Side-chain substitutions in a minibinder against an AIG2-like domain protein

A tryptophan on a glycine-rich loop marked one edge of the site studied on the target, a gamma-glutamylcyclotransferase AIG2-like domain-containing protein. The binder was a helical minibinder of 92 residues. All structures, and all gains, losses and neutral effects, were computational estimates rather than measurements.

Target sequence: MPIYAAYGSNMSPDQMTERAPHSPMSGTGWLRGWRLTFAGADIGWEGSLATVTEDRDDPEAKVFVVLYDVPDEDEATLDRWEGSELGIHRKIRARVDTTDGPVLAWLYVMDAYEGGLPSARYLGVMADAAESAGAPAEYVQDIRLREARNVGPGPGPVDS

Starting binder sequence: SAAEKEAKENDQELASVLKDLAEAIEFIEENLDNDDKKFMKKQYKKLFIILREARILYVAWKKKGDLTEETIAEFEKQEAAAEKLIEDYLAQ

In silico complex, binder last:
């Protein structure tokens, strides 16, 4: 059964069930040599989507992932949810380090230049998903504290 | 309570995203005859990305019971409209 590695909202079982109801979680792991970032600026969108990019300057960089066993039917549904037909994401295969050794998994990478900022609430959903999946507290907190986009077109108070 | 305040803020945040979604839908509907394929593909990508954010927030906050009936109904209406536009675009 092909293995899918989720680093975004699909780390949440509730989110994953909406998209791929026949794909059980099979574990968690680390995508080493990569970093979690955001992209979408080149399509003119003010917000950005989570993606990963290789970090060739920091071999200690890593991304927490949840692994799912995905049947062909659910893979097709995930491809549609990721916007593959529109050219938003592309699939790659990568090695994920688990406590039972490395596994080969596919993941979605945004086909866009890095840049832009996520909403604060989207970051919260991602952080909650990582926490529920057992990611280390420092990793979860790093997601929660990332810079977020301002809401609305006008300048307003940006904090509390 | 703090829980009630959080629920109201979450409902307002999804409502704000749905306003952005409605604007993207309207823009595409007003431009269906535009023959600049590169420009239009960007508009459909933008629509899809806003829809994706709305779906993520909807799933998270509906389960928590944070969303009003009005916001739920608006999401369902706009999701259907956006899906139809994207399906029609991809069928070309």
């Amino acid at each position: 059964m092909p293995i899918y590695a989720a680093y975004g909202s699909n780390m949440s079982p509730d989110q994953m069930t909406e998209r791929a109801p026949h794909s059980p979680m099979s574990g968690t792991g680390w995508l080493r040599g990569w970093r979690l970032t955001f992209a979408g600026a080149d399509i003119g969108w003010e917000g950005s989507l989570a993606t990963v990019t290789e970090d060739r300057d920091d071999p200690e960089a890593k991304v927490f992932v949840v692994l799912y066993d995905v049947p062909d039917e659910d893979e097709a549904t995930l491809d549609r949810w990721e916007g593959s037909e529109l050219g938003i994401h592309r699939k790659i295969r990568a090695r994920v380090d688990t406590t039972d050794g490395p596994v080969l998994a596919w993941l979605y990478v945004m086909d866009a230049y890095e840049g832009g900022l996520p909403s604060a609430r989207y970051l919260g959903v991602m952080a909650d998903a990582a926490e529920s999946a057992g990611a280390p507290a420092e990793y979860v907190q790093d997601i929660r504290l990332r810079e977020a986009r301002n809401v609305g077109p006008g300048p307003g108070p940006v904090d509390s | 309570s703090a829980a009630e305040k959080e629920a109201k803020e979450n409902d307002q945040e999804l409502a704000s995203v749905l306003k952005d979604l409605a604007e993207a839908i309207e823009f595409i509907e007003e431009n269906l005859d535009n023959d600049d394929k590169k420009f239009m593909k960007k508009q459909y990508k933008k629509l899809f990305i806003i829809l994706r954010e709305a779906r993520i927030l909807y799933v998270a906050w509906k389960k928590k019971g944070d969303l009003t009936e009005e916001t739920i109904a608006e999401f369902e209406k706009q999701e259907a409209a956006a899906e139809k536009l994207i399906e029609d675009y991809l069928a070309q």

Binder helix 2 supplied most of the starting interface, while helix 1 met target R121 and helix 3 met target E85 and L86. Each trial modified the best design so far, called the reference, and was compared with it.

Trial 1 combined K63R and L90V, and the predicted effect was, in a word, neutral. Arginine on helix 2 preserved the salt bridge to target D14. On helix 3, the shorter valine still lay against target E85 but no longer reached L86. The starting design remained the reference.

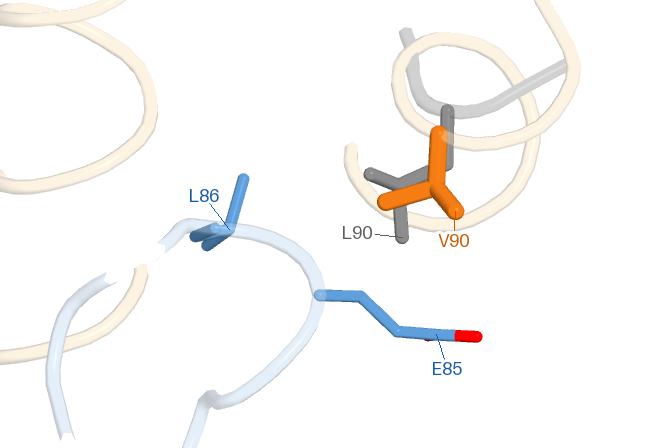
Binder L90V is shown with target E85 and L86, with the old side chain gray, the new one orange and target residues blue. Here and below, any dashes link polar atoms that lie close in one sampled model; the description keeps to bonds found in a majority of the models.

Trial 2 paired F48K with R55F, and the computed verdict was strongly detrimental. On helix 2, F48 had nestled among target W81, E82, G83, L86 and I88, while R55 lay against target W81. The variant could not be placed reliably, so its contacts were unknown. Putting a charge into the phenylalanine's largely nonpolar surroundings was a plausible cause, although R55F may have contributed.

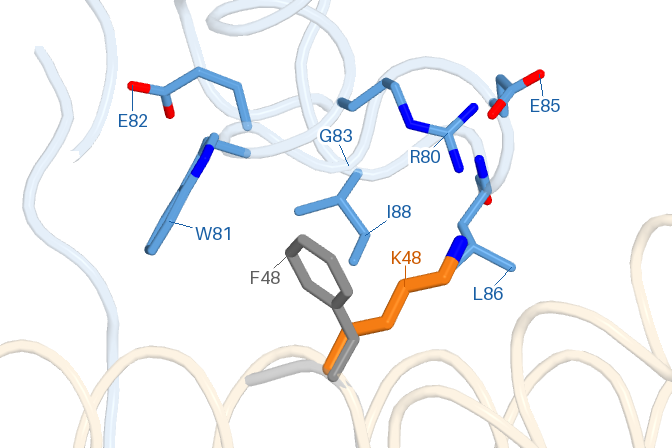
Binder F48K, overlaid on the earlier design's pose, is shown with target W81, E82, G83, L86 and I88.

In trial 3, the E13S and A60S variant ranked about level with the reference for predicted binding. Binder S13 kept the helix 1 contact with target R121, and position 60 exchanged packing against target V125 for a hydrogen bond to Q15. The small polar side chains seemed tolerated but were not retained.

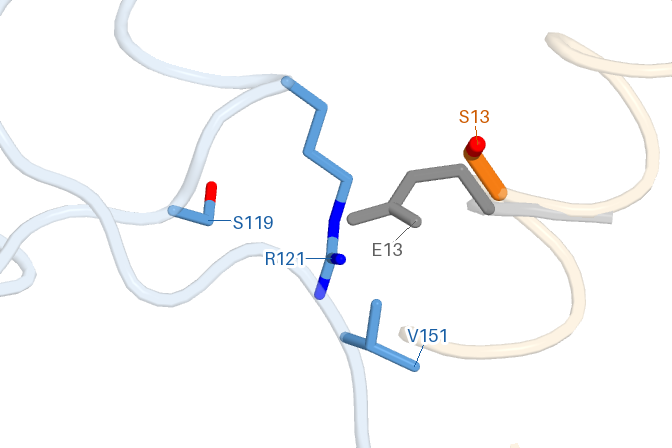
Binder E13S is shown with target S119, R121 and V151.

In trial 4, E9L and D20S appeared to enhance predicted affinity. On helix 1, leucine replaced a salt bridge to target R121 with packing, and S20 settled against target W45, where aspartate had made no lasting contact. Binder E13 also gained a hydrogen bond to target S119, while binder L57 and W61 reached target Y122 and V125, respectively. Closer packing may have explained the gain, and this variant became the reference.

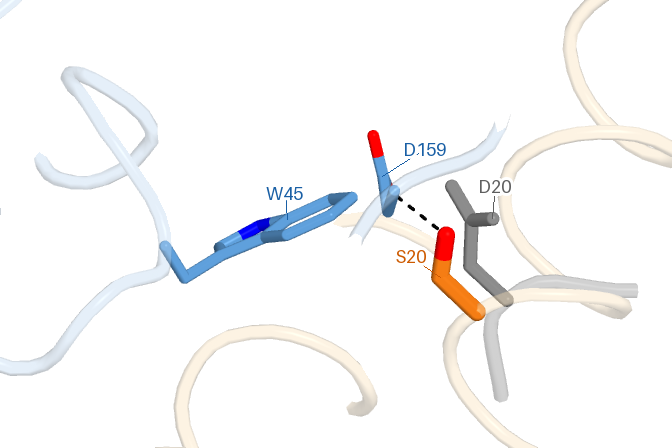
Binder D20S is shown with target W45 and D159.

Trial 5 introduced R52D, R55E, V59K and L90Y, and the prediction was, in short, far worse. Charge reversal at binder position 52 removed the salt bridge to target E82 and the packing against W81. Binder E55 and K59 formed salt bridges to target R19 and E18, respectively, but K59 also approached the like charge of R19. Binder Y90 added target R80 to its contacts. The lost bridge and the repulsion may have outweighed these additions.

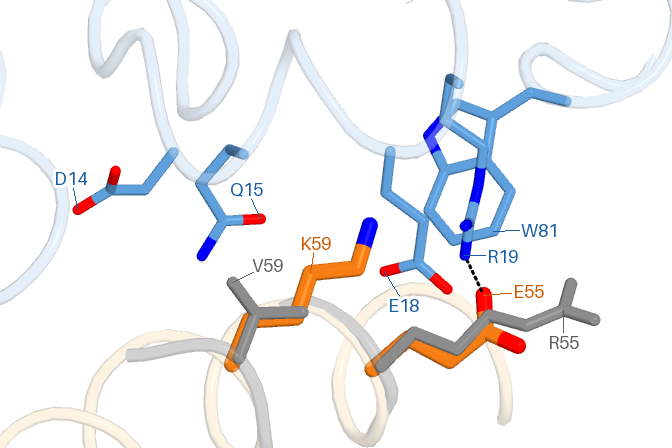
Binder V59K and R55E are shown with target D14, Q15, E18, R19 and W81.

Trial 6 tested K46F with R52K, and the modelled verdict was beneficial. Binder K46 had touched only target G44, whereas phenylalanine spread across I43, G44 and W45 of that loop. Binder K52 preserved the salt bridge to target E82 and the packing against L49 and W81. Elsewhere, binder K45 gained a hydrogen bond to target Y113. Broader loop coverage possibly helped, though neither substitution was isolated. Both were carried forward.

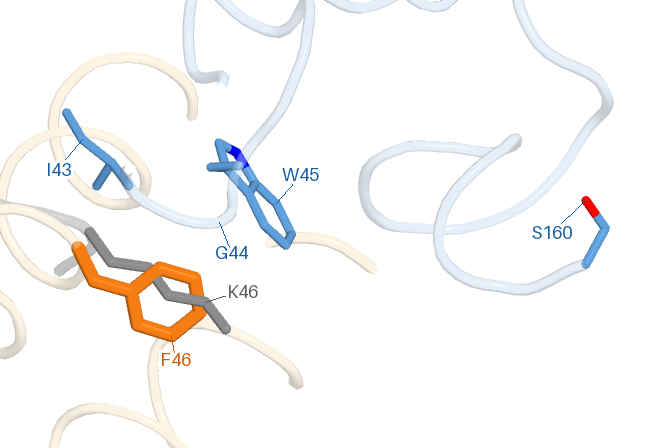
Binder K46F is shown with target I43, G44 and W45.

In trial 7, the K42S and K45G variant ranked below the reference for predicted binding. Binder K42 had hydrogen-bonded to the target D42 backbone and lain against I43, but serine made no stable contact. Binder K45 had engaged target I43, L86, I88 and Y113, whereas glycine only grazed I88. The lysines' reach probably mattered, and glycine may also have loosened helix 2.

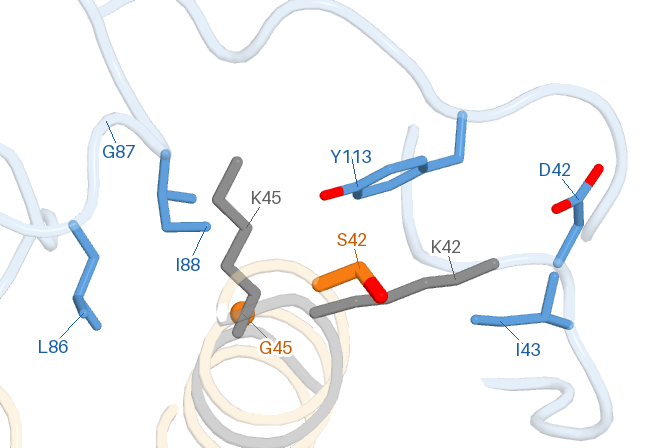
Binder K45G and K42S are shown with target D42, I43, L86, I88 and Y113.

In trial 8, V17W and I50F seemed to diminish modelled affinity. Binder I50 had rested on target W45, which V17 on helix 1 only brushed. Both aromatic replacements met target P153 instead, and helix 1 lost contacts with target W45, S119 and R121. The added bulk may have disturbed how that helix sat.

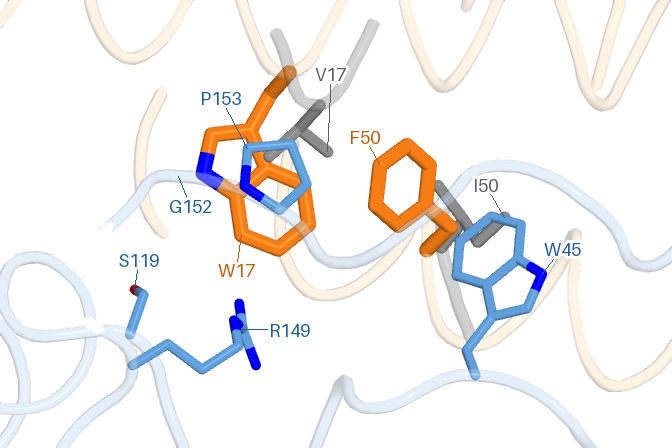
Binder I50F and V17W are shown with target W45, S119 and P153.

Trial 9 combined N10Q and F48K, and the predicted result was, put simply, much worse. Binder position 10 lost its hydrogen bond to target R121. Binder K48 hydrogen-bonded to the backbone of target R80 and W81 and still touched L86 and I88, but left E82 and G83. These polar bonds apparently could not replace the ring, although the helix 1 change may have shared the cost.

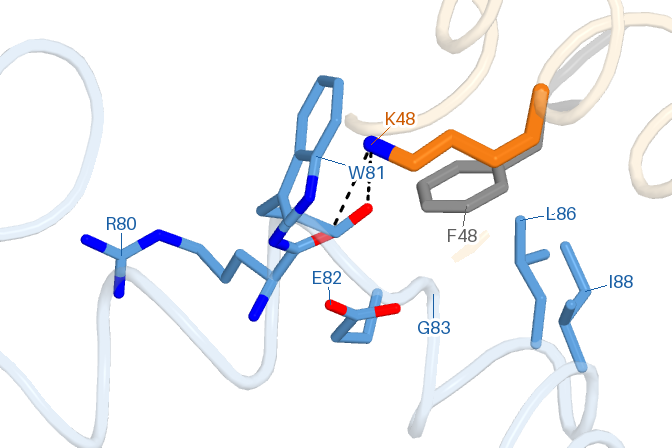
Binder F48K is shown with target R80, W81, E82, G83, L86 and I88.

Trial 10 introduced L9I, E13S, V17A and F48A, and the computed verdict was severely detrimental. Binder A48 only skimmed target L86 and I88, probably leaving the ring's space empty. On helix 1, I9 and S13 made only marginal contact with target R121, and the hydrogen bond to target S119 disappeared. Binder A17 gained packing against target W45, which evidently did not compensate.

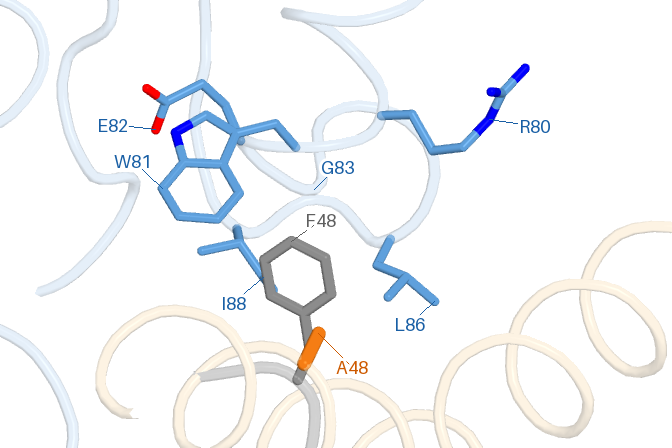
Binder F48A is shown with target W81, E82, G83, L86 and I88.

In trial 11, the variant carrying S16A, K42Q, I50Y and L57E ranked lower than the reference for expected binding. Binder A16 remained peripheral, Y50 stayed on target W45, and Q42 moved a backbone hydrogen bond from target D42 to I43. Binder E57 largely gave up leucine's packing against target Y122. A carboxylate may have suited that aromatic surface poorly, but its effect was not isolated.

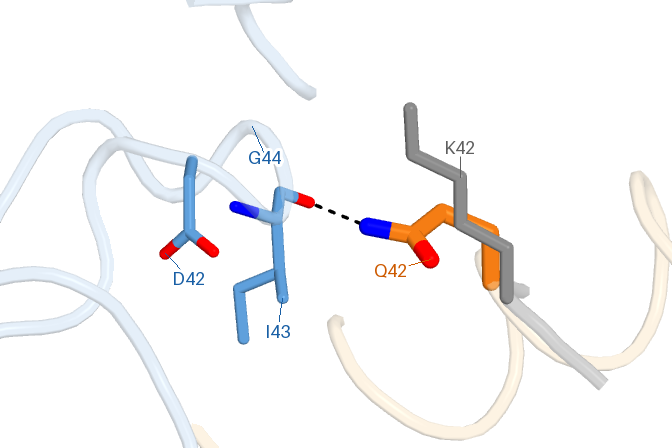
Binder K42Q is shown with target D42, I43 and G44.

In trial 12, E6A, N10Y, I49K and A60G appeared to reduce predicted affinity sharply. Binder I49 had fitted among target I43, W45, L49, I88 and M110. Lysine hydrogen-bonded to the loop backbone but lost target W45, I88 and M110, and burying its charge was probably costly. The helix 1 substitutions removed a salt bridge and a hydrogen bond to target R121, and binder G60 no longer reached target V125.

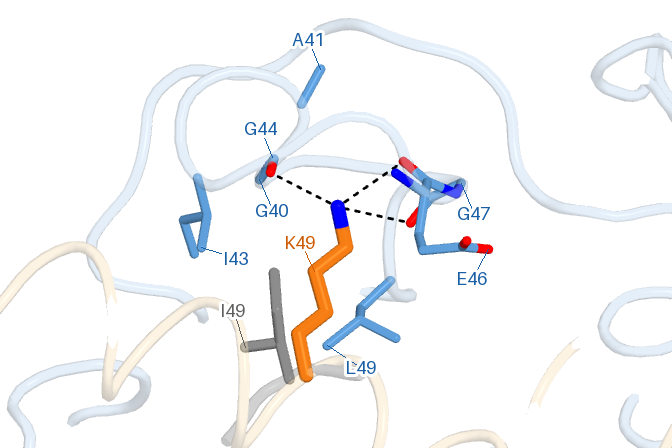
Binder I49K is shown with target G40, I43, E46, G47 and L49.

Trial 13 brought together E6W, E13D, K52H and A60W, and the prediction was, in brief, far worse. Binder H52 hydrogen-bonded to target W81 but lost the salt bridge to E82, and the bulky binder W60 left target V125. The salt bridge to target R121 passed from binder position 6 to D13, with W6 lying against the arginine. The whole binder shifted, which made individual effects hard to assign.

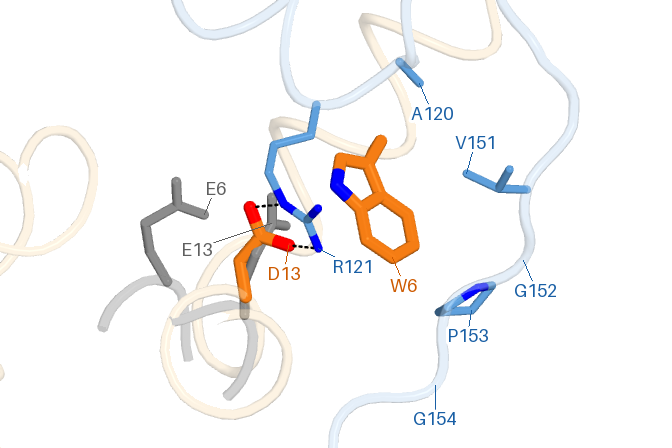
Binder E6W and E13D are shown with target A120, R121, V151 and P153, with the old binder overlaid on the new pose.

Trial 14 tested E6W, S20Y, K45F and K52I, and the modelled verdict was strongly detrimental. Binder I52 kept the packing against target L49 and W81 but could not pair with E82, suggesting that charge mattered there. Binder W6 also lost the salt bridge to target R121. Binder F45 lay against target Y113 without the hydrogen bond and left I43 and L86, while binder Y20 stayed on target W45.

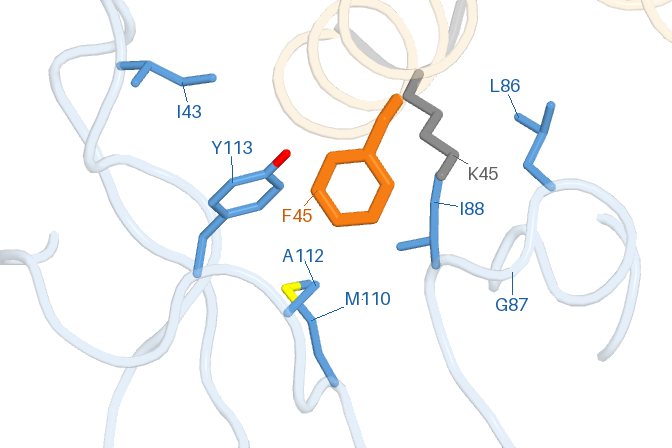
Binder K45F is shown with target I43, L86, I88, A112 and Y113.

In trial 15, the F46K, I49L, E53L and L57F variant ranked above the reference for predicted binding. Binder position 53 traded a hydrogen bond to target W45 for packing against target E46, L49 and Y122, and binder F57 extended from target Y122 to R121 and V125. Meanwhile, the restored binder K46 lost target W45, and binder L49 touched only target I43. The new nonpolar packing plausibly outweighed those losses, and all four substitutions were kept.

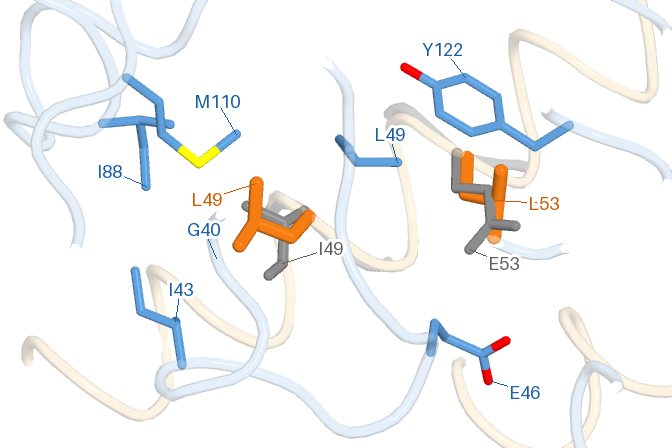
Binder I49L and E53L are shown with target I43, E46, L49, I88, M110 and Y122.

The trial 15 variant was the best overall, with a confidently modelled interface and predicted binding far better than at the start. It carried E9L, D20S, I49L, R52K, E53L and L57F.

Final binder sequence: SAAEKEAKLNDQELASVLKSLAEAIEFIEENLDNDDKKFMKKQYKKLFLILKLARIFYVAWKKKGDLTEETIAEFEKQEAAAEKLIEDYLAQ

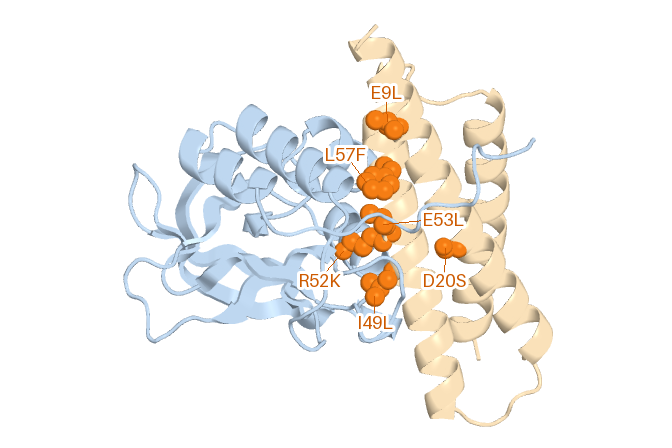
The final complex is shown with the target pale blue, the binder pale orange and side chains differing from the start as orange spheres.

Because substitutions always came in groups, preferences at single positions remained inferences. The predictions favored an interface carried by binder helix 2, with phenylalanine at 48 among target W81, L86 and I88, and lysine or arginine at 52 paired with target E82. They also favored an aliphatic side chain at binder position 49, nonpolar ones at 53 and 57 against target Y122, and a long lysine at 45. On helix 1, they favored mixed polar and nonpolar contacts with target R121 and a small serine at 20 beside target W45. They disfavored variants that put lysine at binder position 48 or 49, truncated 45 or 48, removed the positive charge at 52, placed glutamate at 57, or added aromatic bulk at 17 and 50.